Engineer: The target is a bacterial DUF1232 domain-containing protein.

Target sequence: MPSASEFFSFIKKHAGNLPFVREAVALYFCAIDPDIPLWAKGLAVAAIVYLLLPTDAIPDFIPFAGWTDDAGVIASAIATIGGAMNDKHFQQADQFLNS

Starting minibinder: MKKLKLSKKEKKKIIKELKKLFKAIKKIFKKYGLDDEEGSKKALKLVFKYIKKYRNNPKLLAVYGELFLIVYDAINGDVDLDEGFDDLLKRIKQ

Predicted complex (target, then binder):
């Protein structure tokens, strides 16, 4: 699991530039939720790790890297997670973003 | 959640592909070591390649999401890699 400090530092740094900030934060709260099925947790973690990995640190991802690829991966994770990620996780995201 | 249930035909195909991918992951860790940063990046990139491939297939995306978690946790010392993979196969087969 990516650490809370790594993730939330990334969010604070990039909040104005990310098209999916609310959704990314909700994904993180979904990932740490013990009641979420393993498949949903796995997708959430994968999306978060992909988002946190800088393109320069992973040169082999250059053809697939960029905010359009990031948005597509995050959107696919959210759509697949669907009902497992719900009002609770978005409320936690809203509370974080409004603090 | 019925969308995440796999047909018998889908199970056979995905199990074959997962075993092939897992062998490739184990080769990476044999070469680099489980604690090695470069090997860890290669292993995670390899799984993520399949996540991107199946981004429009929720059932398969979920399966490779679970595999990603297993590999990630194994790199961090929280899960035994072989045990985690065997558990994934059991869940797919049920």
């Amino acid at each position: 699991m990516p650490s809370a400090s790594e993730f939330f530092s990334f969010i604070k740094k990039h909040a104005g530039n990310l098209p999916f900030v609310r959704e990314a934060v909700a994904l993180y709260f979904c990932a740490i939720d013990p009641d979420i099925p393993l498949w949903a947790k796995g997708l959430a973690v994968a999306a978060i790790v992909y988002l946190l990995l800088p393109t320069d640190a992973i040169p082999d991802f250059i053809p697939f890297a960029g905010w359009t690829d990031d948005a597509g991966v995050i959107a696919s994770a959210i759509a697949t997670i669907g009902g497992a990620m719900n009002d609770k996780h978005f409320q936690q995201a809203d509370q974080f973003l409004n603090s | 959640m019925k969308k995440l249930k796999l047909s018998k035909k889908e199970k056979k195909k995905i199990i074959k592909e997962l075993k092939k991918l897992f062998k490739a992951i184990k080769k990476i860790f044999k070469k680099y070591g489980l604690d090695d940063e470069e090997g860890s990046k290669k292993a995670l990139k390899l799984v993520f390649k399949y996540i991107k491939k199946y981004r429009n297939n929720p059932k398969l995306l979920a399966v490779y999401g679970e595999l990603f978690l297993i590999v990630y946790d194994a790199i961090n010392g929280d899960v035994d890699l072989d045990e985690g993979f065997d558990d994934l196969l059991k869940r797919i087969k049920q």

Analyst: Every structure and every change in binding here is computed, not measured.

Engineer: Predict the consequence of the binder swaps K45E and L61I for target engagement.

Analyst: Probably far weaker engagement, with no reliable binding pose. Binder Lys45, on helix 2, has no steady contact, while Leu61, on helix 3, rests against target Leu43, Ser76 and Thr80. Isoleucine branches closer to the backbone and may fit poorly there, though either swap could be responsible.

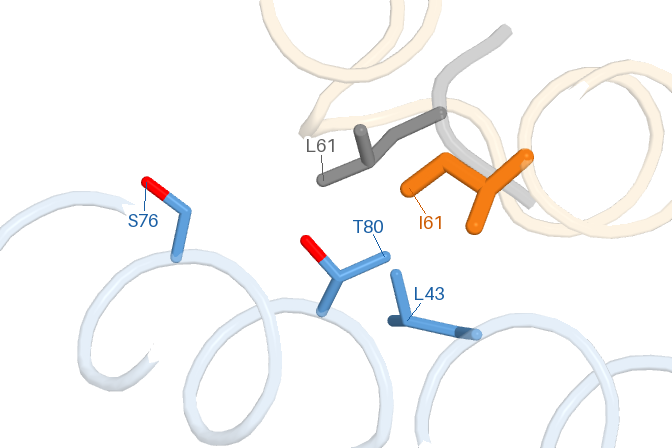
L61I beside target Leu43, Ser76 and Thr80, with the old side chain gray, the new one orange and target residues blue. In every panel, a dashed line is a polar contact in that particular model; only those that persist from model to model count as bonds in the text.

Engineer: Can a variant with E66K and D73E out-bind the incumbent, still our starting design?

Analyst: No, it is predicted to fall far short. On binder helix 3, Glu66 lies against target Leu38 and Trp39, and Asp73 grazes target Met1. The variant cannot be placed confidently, perhaps because a positive charge is unwelcome in the region of target Lys41.

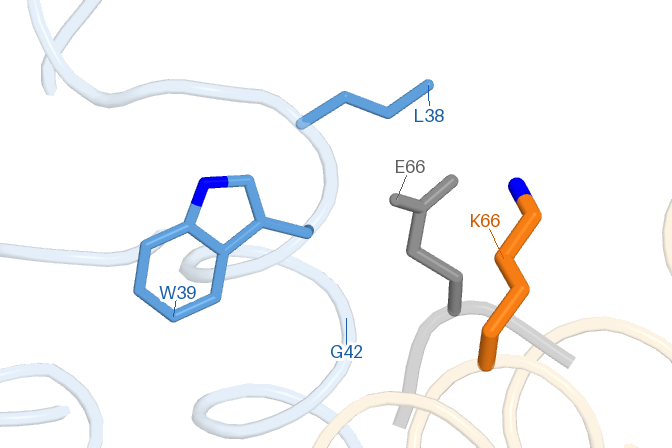
E66K with target Leu38, Trp39 and Gly42.

Engineer: Would R55L with R91L bind less well than the incumbent?

Analyst: Yes, far less well in the prediction, which finds no dependable pose. Binder Arg55, in a loop, makes a backbone hydrogen bond to target Ser76, and Arg91, on helix 4, brushes target Leu38. Leucine keeps the backbone groups, so these contacts don't readily explain the loss.

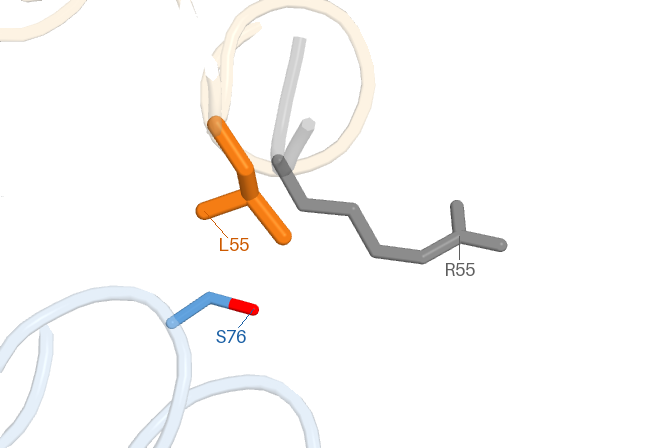
R55L with target Ser76.

Engineer: Is binding worse or better with E66M and L69D?

Analyst: Better, as modelled, and both helix 3 swaps carry forward. Binder Leu69 lay against target Lys41, Gly42 and Val45. Asp69 keeps Val45, forms a salt bridge with Lys41 and hydrogen-bonds to the backbone of target Met1. Binder Met66 keeps target Leu38 but loses Trp39.

The polar pairing plausibly helps, but the pose also shifts. Binder Ile51 gains target Tyr50, and binder Arg55 gains Tyr50 and Val73. Binder Phe48 and Phe68 leave target Ala46, and binder Ala62 leaves Trp39.

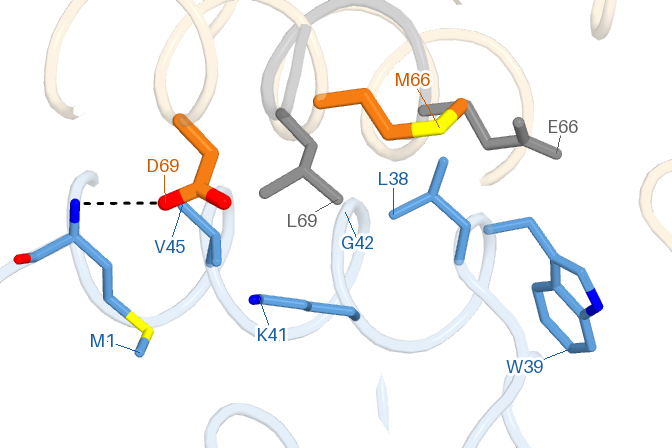
L69D and E66M with target Met1, Leu38, Trp39, Lys41, Gly42 and Val45.

Engineer: Do R55L and Y72M make this new incumbent stickier?

Analyst: No, it is predicted to be much less sticky, its placement uncertain. Binder Arg55 leans on target Tyr50 and Val73, and Tyr72, on helix 3, meets target Met1, Pro2 and Phe61. Flexible methionine may be a poor substitute for that flat ring.

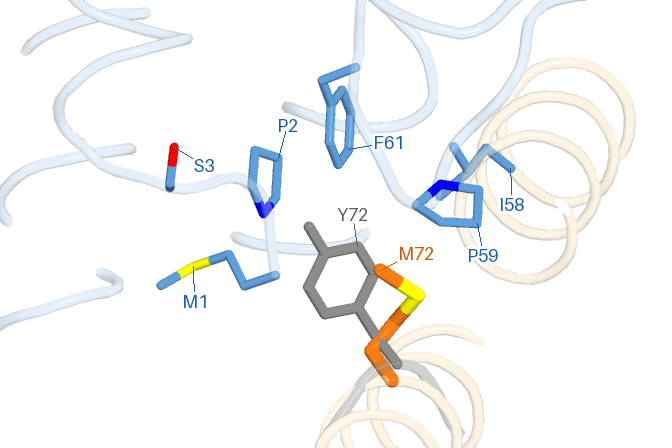
Y72M laid onto the earlier pose, with target Met1, Pro2 and Phe61.

Engineer: Predict what L61H and F68M do to engagement.

Analyst: Probably much weaker engagement, without a trustworthy pose. Binder Leu61 now touches target Leu43 and Ala46, and Phe68, also on helix 3, touches target Val49 and Leu53. These greasy patches may suit neither a polar histidine nor the loss of a ring.

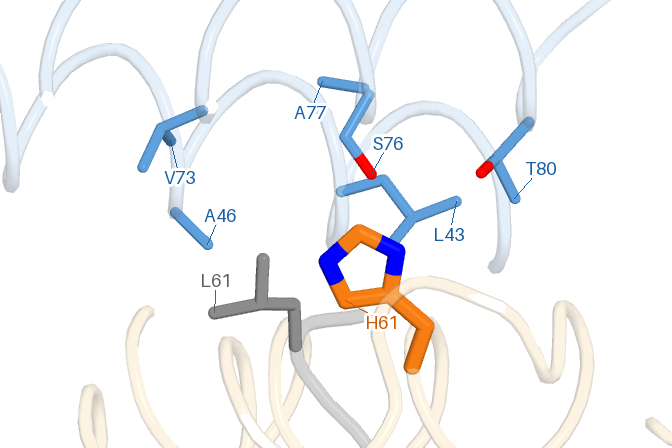
L61H with target Leu43, Ala46 and Val73.

Engineer: Can K52M with D87E out-bind the incumbent?

Analyst: No, computed binding falls far short, and no clear pose emerges. Binder Lys52, on helix 2, lies against target Tyr50, while Asp87, on helix 4, has no steady partner. Methionine keeps much of lysine's reach but lacks the positive charge, which may matter beside an aromatic ring.

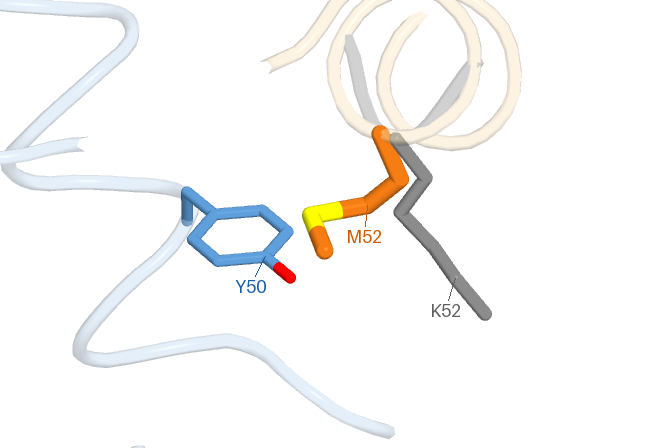
K52M laid onto the earlier pose, with target Tyr50.

Engineer: Would K52I with A62G bind less well?

Analyst: Yes, it is expected to bind far less well, with no settled position. Binder Lys52 again loses its charge beside target Tyr50. Glycine also removes the methyl that binder Ala62 sets against target Leu43, and could loosen helix 3.

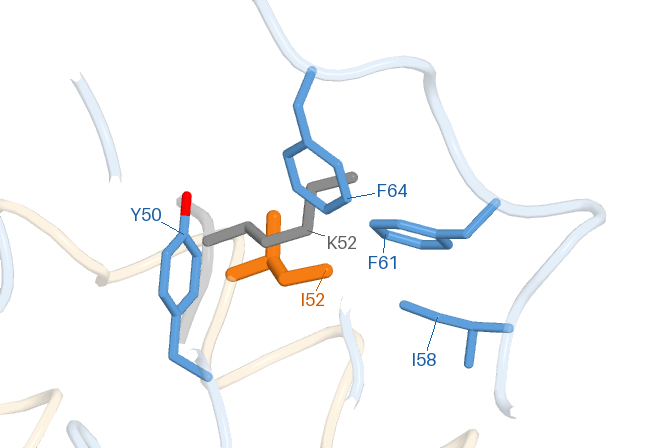
K52I with target Tyr50, Ile58, Phe61 and Phe64.

Engineer: Is binding worse or better with R55N and G65Y?

Analyst: Far worse, by prediction, and the pose is unreliable. Binder Gly65, on helix 3, skims target Gly42, Val45 and Ala46, probably leaving little room for tyrosine. Asparagine may also be too short to replace binder Arg55 against target Tyr50 and Val73.

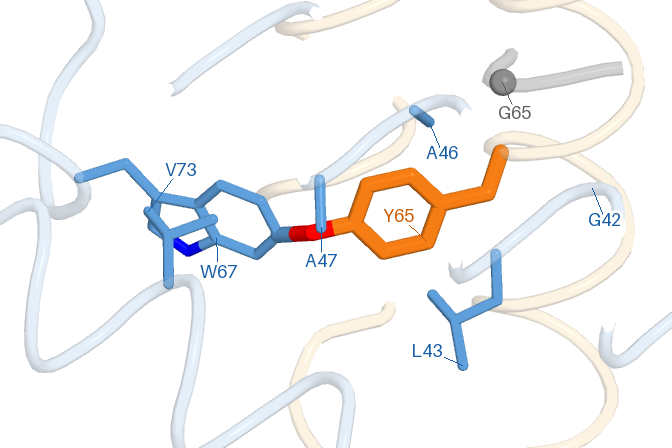
G65Y with target Gly42, Leu43 and Ala46.

Engineer: Do D69S and D87S make the binder stickier?

Analyst: No, less sticky in the model. Binder Ser69 only grazes target Met1 and Val45, giving up aspartate's salt bridge to Lys41 and hydrogen bond to Met1. Binder position 87 has no steady contact either way, so the lost polar links are the likelier cause.

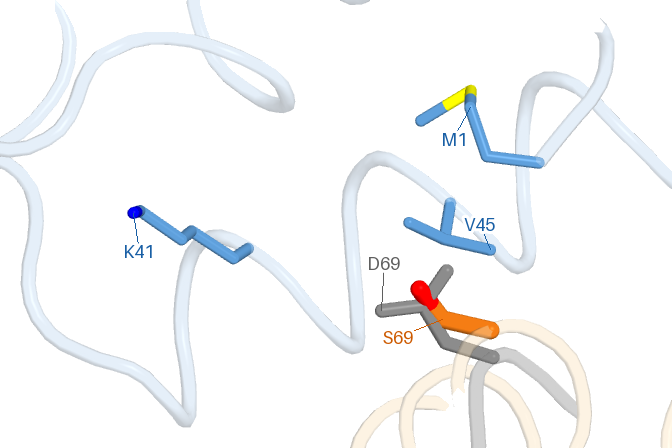
D69S with target Met1, Lys41 and Val45.

Engineer: Predict the consequence of F68K and D87N.

Analyst: Probably far weaker engagement, with no convincing pose. Replacing binder Phe68 puts a charge where a ring met target Val49 and Leu53, and burying an unpaired charge is usually costly. Binder Asp87 has no lasting contact to lose.

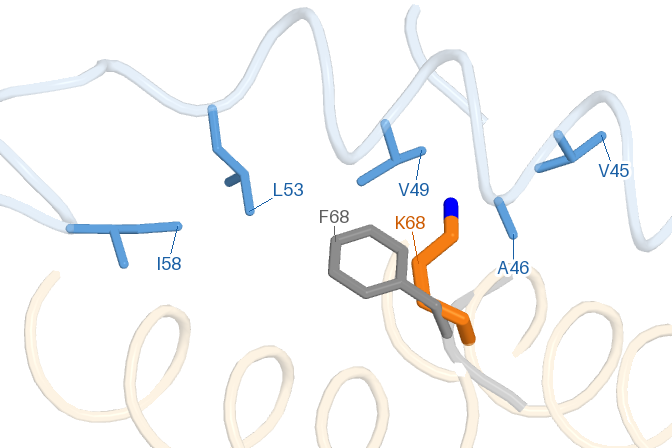
F68K with target Val45, Val49 and Leu53.

Engineer: Can L61I with Y72L out-bind the incumbent?

Analyst: No, it falls far short in the prediction and finds no secure placement. Both replacements are hydrophobic, so shape may matter where binder Leu61 meets target Leu43 and Ala46, or where binder Tyr72 meets target Met1, Pro2 and Phe61.

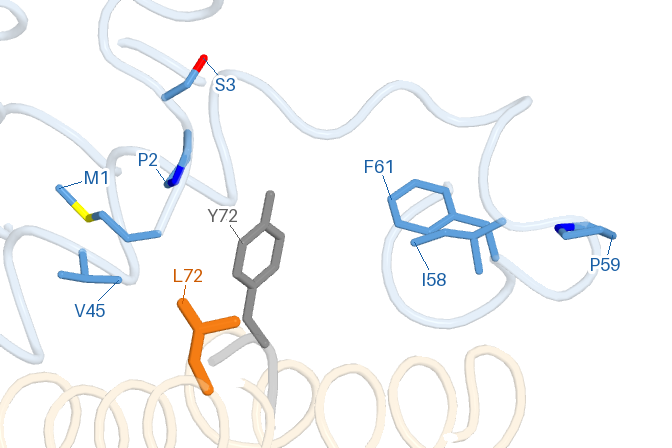
Y72L with target Met1, Pro2 and Phe61.

Engineer: Would K13E with F68Y bind less well?

Analyst: No, it is predicted to bind better and becomes the incumbent. Binder Tyr68 keeps target Val49 but releases Leu53, while position 13, on binder helix 1, has no steady contact before or after. Binder Lys52 gains target Thr55, and binder Arg55 loses target Val73. Keeping a ring may explain why tyrosine is tolerated, but the contacts don't clearly explain the gain.

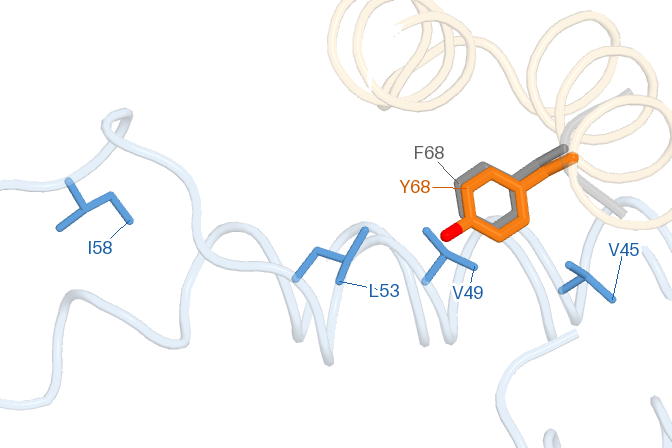
F68Y with target Val45, Val49 and Leu53.

Engineer: Is binding worse or better with L61K and D73E?

Analyst: Far worse, as computed, leaving the pose in doubt. Binder Asp73 only brushes target Met1, so the stronger suspect is lysine's charge where binder Leu61 met the nonpolar target residues Leu43 and Ala46.

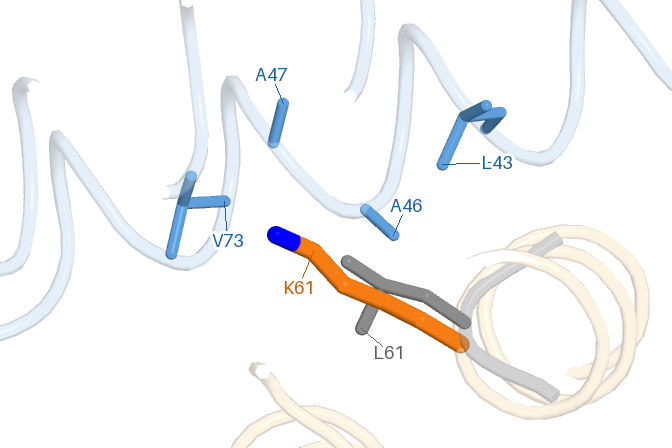
L61K laid onto the earlier pose, with target Leu43 and Ala46.

Engineer: Do K52R and M66Q make it stickier?

Analyst: No, about equally sticky by prediction, so the incumbent stays. Binder Arg52 keeps target Tyr50 but loses Thr55, binder Gln66 keeps target Leu38 but loses Trp39, and binder Leu4 gains target Thr80. Preserving charge at 52 and a long neutral chain at 66 seems acceptable, although opposing effects could cancel.

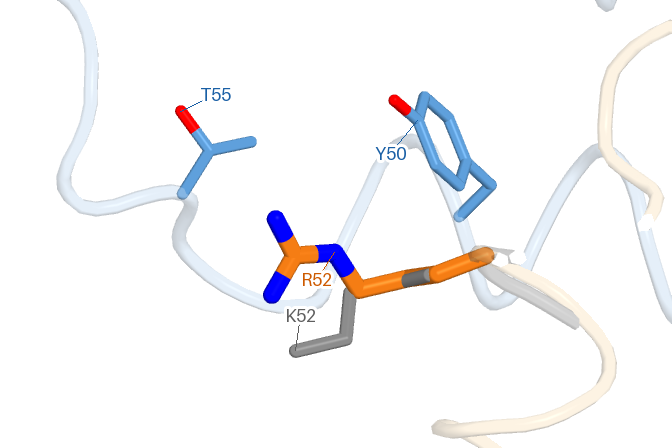
K52R with target Tyr50 and Thr55.

Engineer: Predict how K2A and I51E affect engagement.

Analyst: Probably far weaker engagement. Binder Lys2, in the opening loop, makes a backbone hydrogen bond to target Trp39 that Ala2 lacks. On binder helix 2, Ile51 touches target Ala46 and Tyr50, whereas Glu51 meets Ala46 and Val49, likely poor company for a carboxylate.

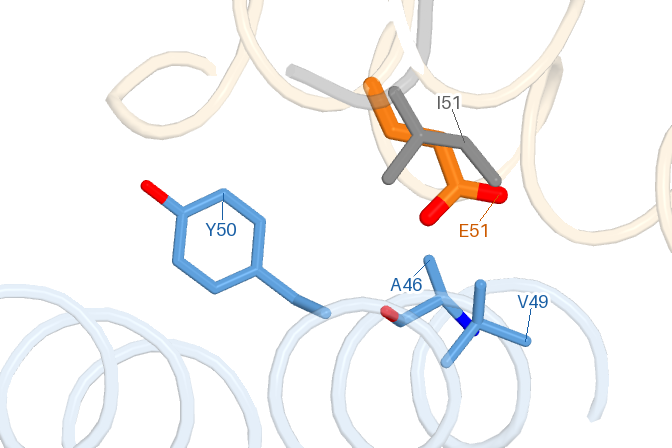
I51E with target Ala46, Val49 and Tyr50.

Engineer: Can K3E with F48K out-bind the incumbent?

Analyst: Yes, the prediction says it can, and both swaps stay. In the binder's opening loop, Glu3 settles against target Trp39, which Lys3 only grazed. On helix 2, Lys48 keeps phenylalanine's contacts with target Val49 and Leu53, presumably through its hydrocarbon stem, but drops Tyr50 and Thr55.

Binder Ile51 gains target Val49, and binder Lys52 trades Thr55 for Leu53. Binder Lys2 loses its hydrogen bond to Trp39, and binder Asp69 leaves target Val45. Neither swap can take the credit alone.

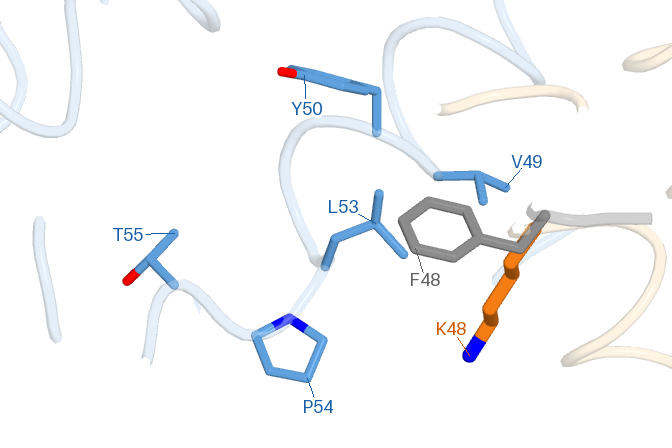
F48K with target Val49, Tyr50, Leu53 and Thr55.

Engineer: Which design comes out best overall?

Analyst: That one, carrying K3E, K13E, F48K, E66M, F68Y and L69D. It is predicted to bind far better than the start, with a confidently modelled interface.

Final sequence: MKELKLSKKEKKEIIKELKKLFKAIKKIFKKYGLDDEEGSKKALKLVKKYIKKYRNNPKLLAVYGMLYDIVYDAINGDVDLDEGFDDLLKRIKQ

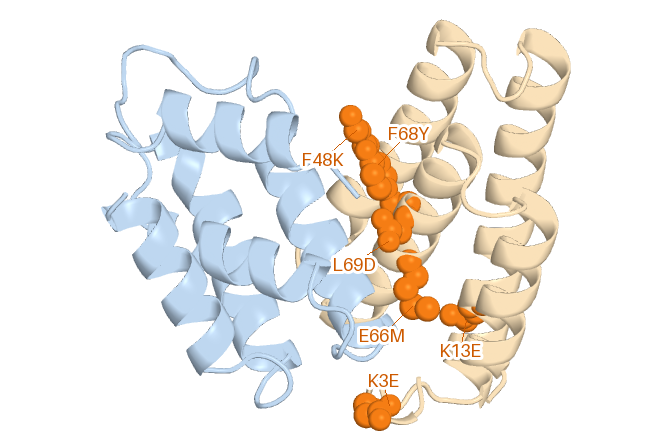
The final complex, with the target pale blue, the binder pale orange and side chains that differ from the start as orange spheres.

Engineer: What does this target want from a binder?

Analyst: Every round pairs two swaps, so preferences at single positions are inferences. On binder helix 3, the predictions favor leucine at 61 against target Leu43 and Ala46, a long neutral chain at 66 beside target Leu38, and an aromatic ring at 68 against target Val49. They favor aspartate at 69 for target Lys41 and tyrosine at 72, both finally hydrogen-bonding to the backbone of target Met1.

Around target Tyr50, they favor a hydrophobic binder residue at 51 and long positive side chains at 52 and 55. Position 48 needs no ring, and the binder's opening loop helps cover target Trp39.

They argue against charge at binder positions 51, 61 or 68, lysine at 66, bulk at 65, and even the modest change from leucine to isoleucine at 61.